An arginine in a lysine- and arginine-rich loop near the end of the chain stands at the centre of this site on the aminoacyl-tRNA hydrolase of Spartinivicinus. A 77-residue minibinder approaches it with two helices and a strand. All structures and changes in binding described here are predicted, not measured.

Target: MDSPKAYFVIRSDLELNSAKLAVQIGHGTDLIWQHQITDQASFNSWLDPKQGDRRKIVLEVKSLEKLTHLKEKLVNNGFYCYDIVDSGYNFVEANTQTGIVIFPTAVNNNTIKRLRVYK

Starting binder: GQEEEDALNELFTKKTIEALTNFLKAAGIEGEPYEDEDGFIQIYFPKPLTPEEDEAVYELQDALQDAYWEALDKLQQ

This is the structural model for those sequences.
Amino acid sequence: MDSPKAYFVIRSDLELNSAKLAVQIGHGTDLIWQHQITDQASFNSWLDPKQGDRRKIVLEVKSLEKLTHLKEKLVNNGFYCYDIVDSGYNFVEANTQTGIVIFPTAVNNNTIKRLRVYK
Amino acid sequence: GQEEEDALNELFTKKTIEALTNFLKAAGIEGEPYEDEDGFIQIYFPKPLTPEEDEAVYELQDALQDAYWEALDKLQQ
Repeated sequence: MDSPKAYFVIRSDLELNSAKLAVQIGHGTDLIWQHQITDQASFNSWLDPKQGDRRKIVLEVKSLEKLTHLKEKLVNNGFYCYDIVDSGYNFVEANTQTGIVIFPTAVNNNTIKRLRVYK
Repeated sequence: GQEEEDALNELFTKKTIEALTNFLKAAGIEGEPYEDEDGFIQIYFPKPLTPEEDEAVYELQDALQDAYWEALDKLQQ
């Protein structure tokens, strides 16, 4: 197993600017902390500077439909996924799902690795 | 099992890189597909793509991703 990482999958169709993207990663990180009981050992390993060191990887999908299908596949394969939903202000409609965060994991998964790294 | 999934992944990594390479050549787009140290399939572009070129590349990546997910689903049944 590799060191644990948190994966963020963000909708590229929303064309978020860098500031809005940063906020979504913040929201996803809050979700990881809020749900740390999901797998306390993986959470602790992710935080440990000698292991996961809070490593984050940001990936993209083209649409909400593909994001939903991806989440279903990941949940069916034993990953814990949480929806990133933004309340929305001038940029994004209220209660827009902008992505998902995959709870920190050391499991190497090729479904995740087929995703394009966010540009 | 895991050995079969690993073999599927290795096959699709090779096929994905081949498909992207062939497409880029046919489309006249300079780019070099590769597998990075974390196992992600990336493309090095020496110059920025036009929006139209980027969309075309992404559509192919998306289709290859769908093909892999479908194959993995069948293997896991």

That arginine is target R114, initially met by binder N9, T13, I41 and Y68. Each variant is compared with the parent sequence, the best design up to that point.

## Positions 61 and 68

With Q to M at position 61 and Y to L at position 68, predicted affinity sinks below the parent sequence's. On the binder's second helix, Q61 hydrogen-bonds to target R116, and Y68 lies against target N110 and R114. Both replacements remove polar groups, but the variant cannot be placed reliably, and neither edit can be blamed alone.

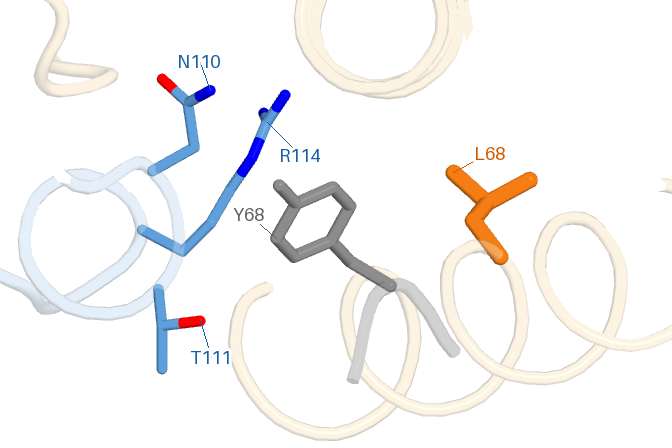
Y to L at position 68, overlaid on the earlier pose, with the old side chain gray, the new one orange, and target N110, T111 and R114 blue. The close-ups each come from a single predicted structure, whose polar contacts are dashed; some don't hold up in repeat predictions, and the text doesn't count them.

## Position 42

After Q to M at position 42, computed affinity is maintained. Either side chain rests on target V117 from the binder's second strand, so the amide appears dispensable. The parent sequence stays.

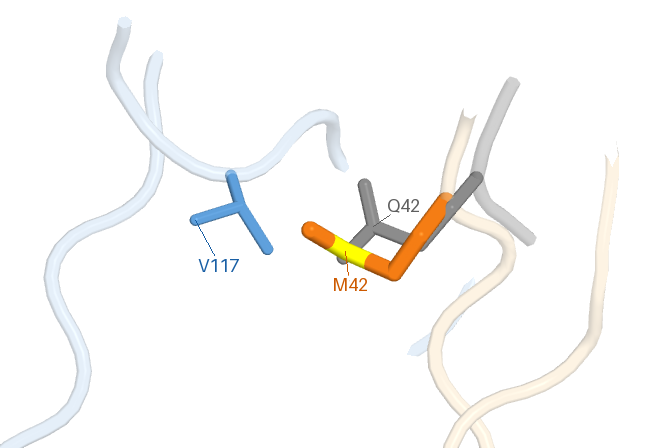
Q to M at position 42, with target V117.

## Positions 38 and 61

Once D to T at position 38 and Q to F at position 61 are made, the modelled interaction is undermined. Binder D38, in a loop, has a backbone hydrogen bond with target K113, while the variant's pose is uncertain. Phenylalanine cannot reproduce glutamine's hydrogen bond to target R116, a plausible cost, though either edit could be responsible.

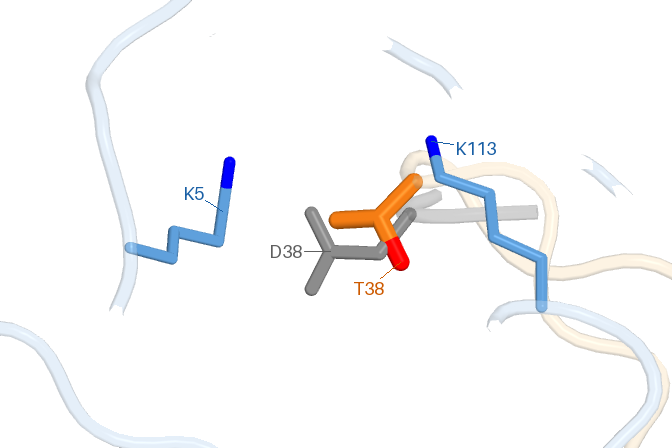
D to T at position 38, with target K5 and K113.

## Position 62

D to R at position 62 is predicted to loosen binding. Binder D62 forms a salt bridge with target K66, and the variant finds no dependable pose. Reversing the charge probably turns attraction into repulsion.

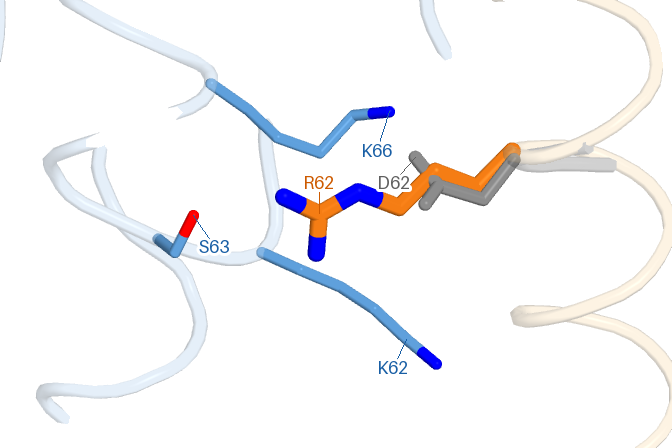
D to R at position 62, overlaid on the earlier pose, with target K62, S63 and K66.

## Position 24

With L to M at position 24, the modelled association seems to hold. Neither residue steadily reaches the target from the first helix. Binder W69 picks up a contact with target H69, to no evident benefit, and the edit is dropped.

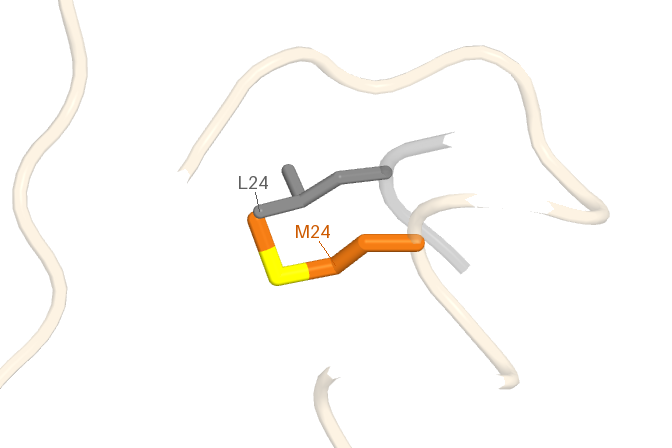
L to M at position 24, with no target residue close enough to draw.

## Position 72

The variant with L to H at position 72 performs worse in the prediction. Binder L72 only grazes target T111, and histidine cannot be placed with confidence, so the contacts do not explain the loss.

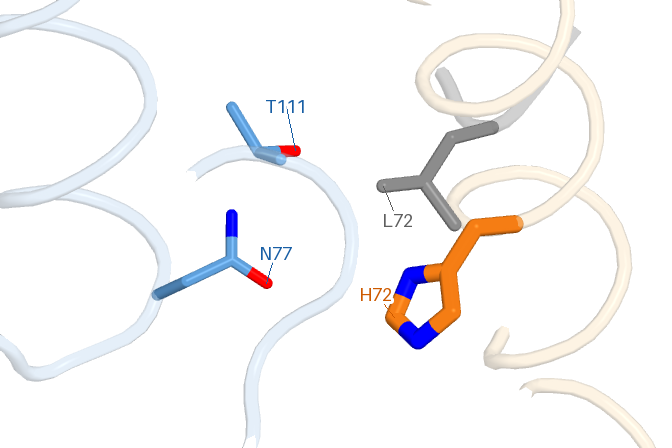
L to H at position 72, with target N77 and T111.

## Positions 41 and 55

With I to T at position 41 and E to Q at position 55, predicted affinity stays level. Binder I41 leans on target R114, whereas the smaller threonine just brushes target K113. Position 55 loses a marginal contact with target K62. New contacts, including a salt bridge from binder D62 to that lysine, may compensate. Neither edit is kept.

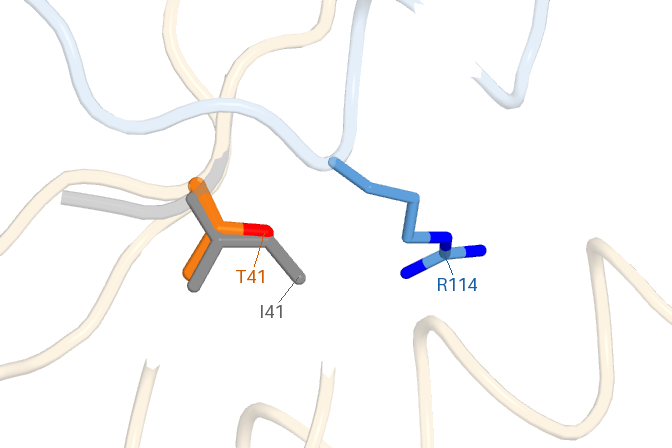
I to T at position 41, with target R114.

## Positions 59 and 62

After E to A at position 59 and D to V at position 62, computed affinity decreases. No reliable pose emerges. Binder E59 has no steady partner, so losing the salt bridge from binder D62 to target K66 is the likelier cause, consistent with the earlier charge reversal.

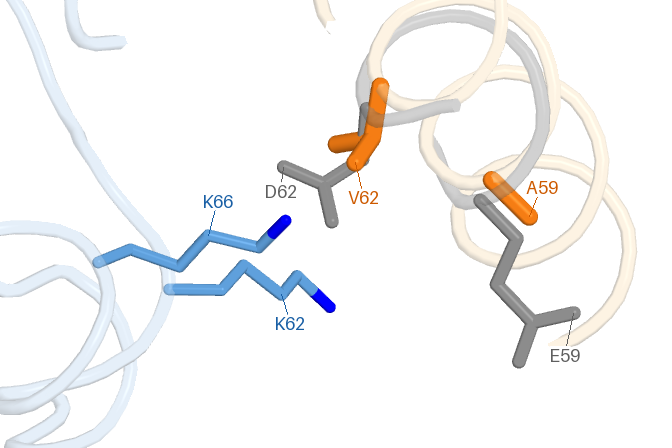
D to V at position 62 and E to A at position 59, with target K62 and K66.

## Position 69

Once W to F at position 69 is made, the predicted interaction is preserved. Tryptophan covers target L70, K73 and T111, and phenylalanine keeps the latter two while exchanging L70 for L115. A smaller aromatic ring seems adequate for this patch, but the parent sequence stands.

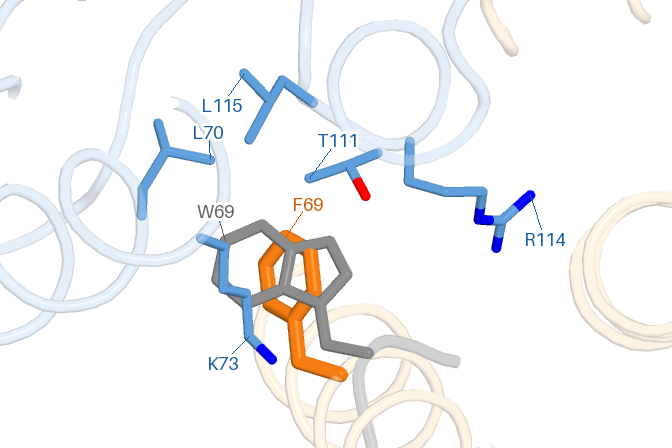
W to F at position 69, with target L70, K73, T111 and L115.

## Position 59

E to S at position 59 leaves expected binding on par with the parent sequence. Neither side chain engages the target steadily, suggesting that not every acid on this helix matters. The edit is set aside.

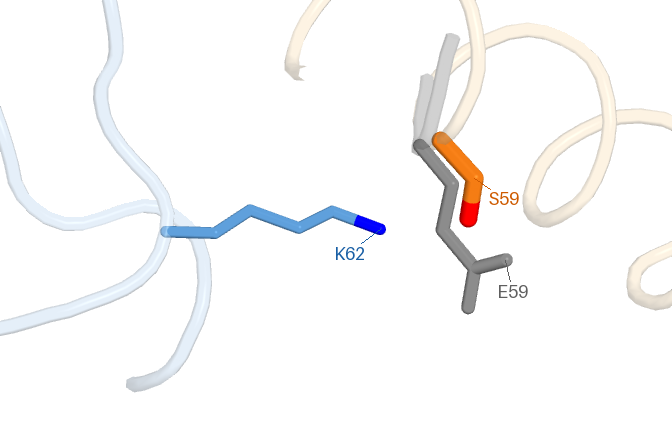
E to S at position 59, with target K62.

## Position 76

With Q to E at position 76, the computed association seems unchanged. A hydrogen bond to target N77 gives way to a glancing contact with target K73, without a salt bridge. Elsewhere binder Y58 gains a hydrogen bond to target S12, perhaps offsetting the loss. Glutamine stays.

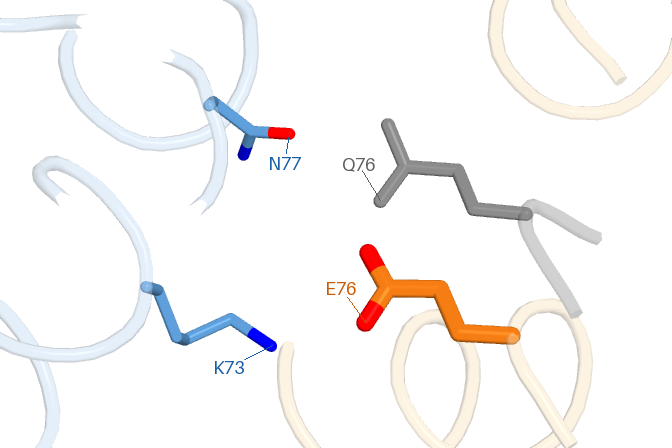
Q to E at position 76, with target K73 and N77.

## Positions 65 and 68

The variant with Q to K at position 65 and Y to R at position 68 is predicted to perform worse. Binder Q65 skims target K66, R114 and L115, and binder Y68 also meets R114. Two new positive charges are plausibly repelled here, and a ring is lost, but the pose is unresolved and the effects cannot be separated.

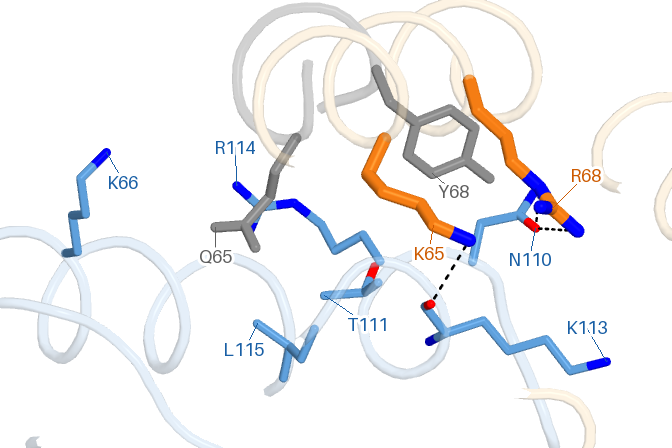
Y to R at position 68 and Q to K at position 65, with target K66, N110, R114 and L115.

## Position 42 again

With Q to E at position 42, predicted affinity remains level. Glutamate keeps the contact with target V117 and adds a salt bridge to target K119. Such pairs often barely repay the cost of shedding water, which may apply here. The edit is not retained.

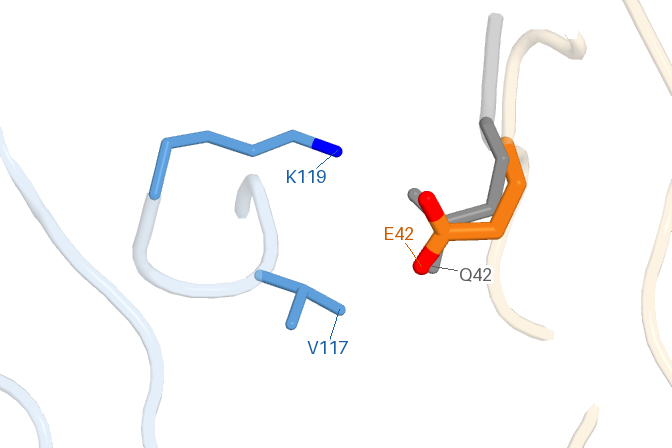
Q to E at position 42, with target V117 and K119.

## Position 73

After D to N at position 73, modelled affinity is maintained. The salt bridge to target K73 disappears, as do those from binder D54 and D66, while binder E59 now pairs with target K66. The charged contacts seem able to rearrange. The parent sequence is unchanged.

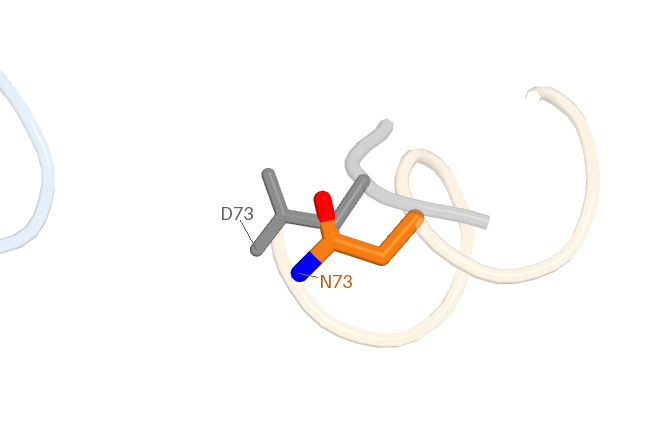
D to N at position 73, with the old binder overlaid on the new pose and no target residue near enough to draw.

## Position 9

Once N to L at position 9 is made, the predicted interaction is greatly strengthened. On the first helix, asparagine hydrogen-bonds to target N110 and R114, whereas leucine lies against target K113 and R114. These basic residues have long hydrocarbon stems, and covering them probably pays better than hydrogen bonds that compete with water. Binder D38 also gains contact with target I57, and binder G39 a backbone hydrogen bond to target R114. This becomes the parent sequence.

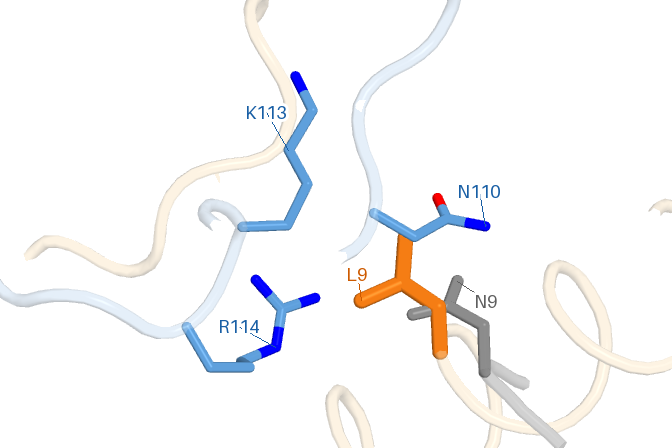
N to L at position 9, with target N110, K113 and R114.

## Position 58

Y to K at position 58 is predicted to tighten binding. Tyrosine touches target S12, E60, K62 and R116, while lysine keeps only R116, uncomfortably close to a like charge. That arginine gains a salt bridge with binder D62 but loses its bonds to binder D54 and Q61. These contacts do not readily explain the gain. The edit is carried forward.

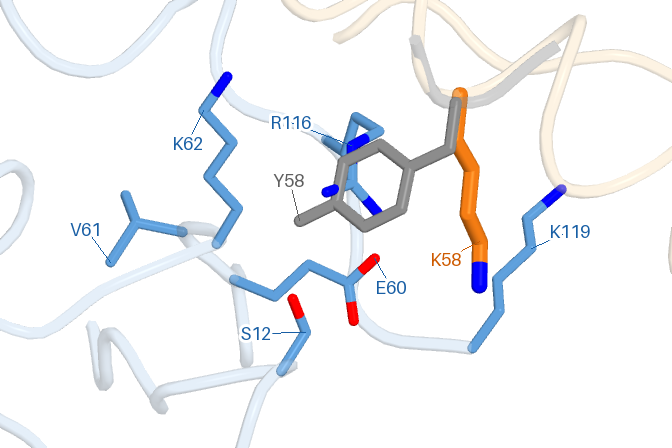
Y to K at position 58, with target S12, E60, K62 and R116.

## Positions 35 and 69

With E to D at position 35 and W to L at position 69, the modelled association seems to deteriorate. Position 35 loses only a faint contact with target R114. Binder W69 here spans target H69, L70, K73 and L115 and hydrogen-bonds to the backbone of T111, whereas leucine reaches only T111. Since phenylalanine is tolerated in the starting design, losing a broad aromatic face is the likelier cause. Both edits are discarded.

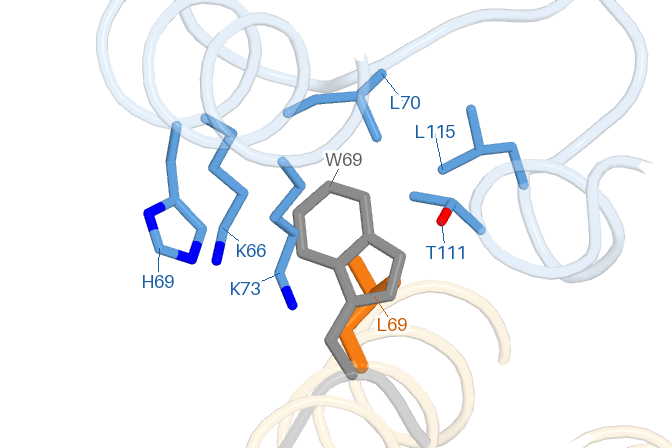
W to L at position 69, with target H69, L70, K73, T111 and L115.

## Positions 6 and 76

The variant with D to S at position 6 and Q to R at position 76 performs better in the prediction. Position 6 remains marginal, near target N110. Binder Q76 hardly reaches target N77 in this parent sequence, while the longer arginine lies against it and hydrogen-bonds to target T111. That reach may explain the gain, though neither edit is tested alone. Both are kept.

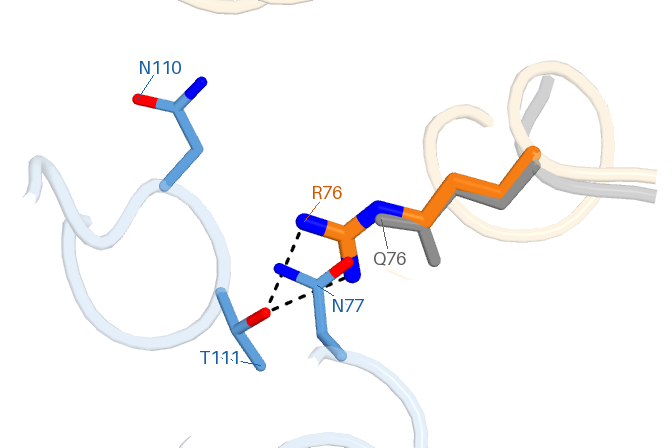
Q to R at position 76, with target N77, N110 and T111.

## What the target wants

The best design carries S6, L9, K58 and R76 and is predicted to bind far better than the start: GQEEESALLELFTKKTIEALTNFLKAAGIEGEPYEDEDGFIQIYFPKPLTPEEDEAVKELQDALQDAYWEALDKLRQ

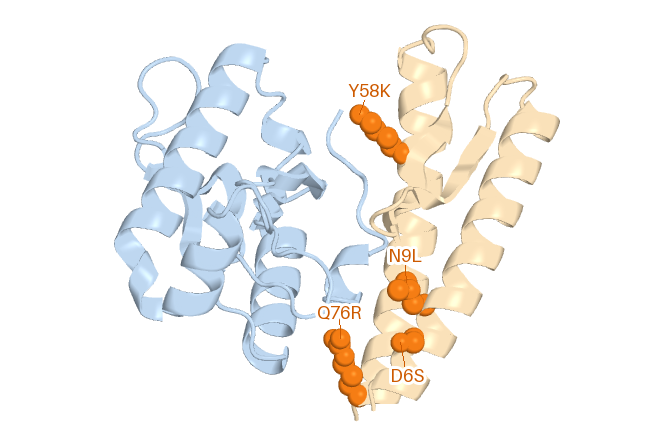
The final complex, with the target pale blue, the binder pale orange, and side chains that differ from the start as orange spheres.

The predictions favor nonpolar cover for the target's basic loop, above all leucine at binder position 9 against target K113 and R114. Position 69 suits an aromatic ring. Binder Y68, never edited alone, flanks target R114, and binder F40, never edited, rests among target Y7, I57, L59 and V117.

Around these, the predictions favor an acid at binder position 62, paired with target K66 or R116, and lysine at 58, for unclear reasons. More tentatively, they favor glutamine at 61 and arginine at 76 together with serine at 6. Positions 24, 42, 59 and 73 accept the single edits tried. The changes to avoid are arginine at 62 and histidine at 72 and, on the evidence of paired edits, nonpolar residues at 61 or 62, leucine at 68 or 69, and positive charges at both 65 and 68.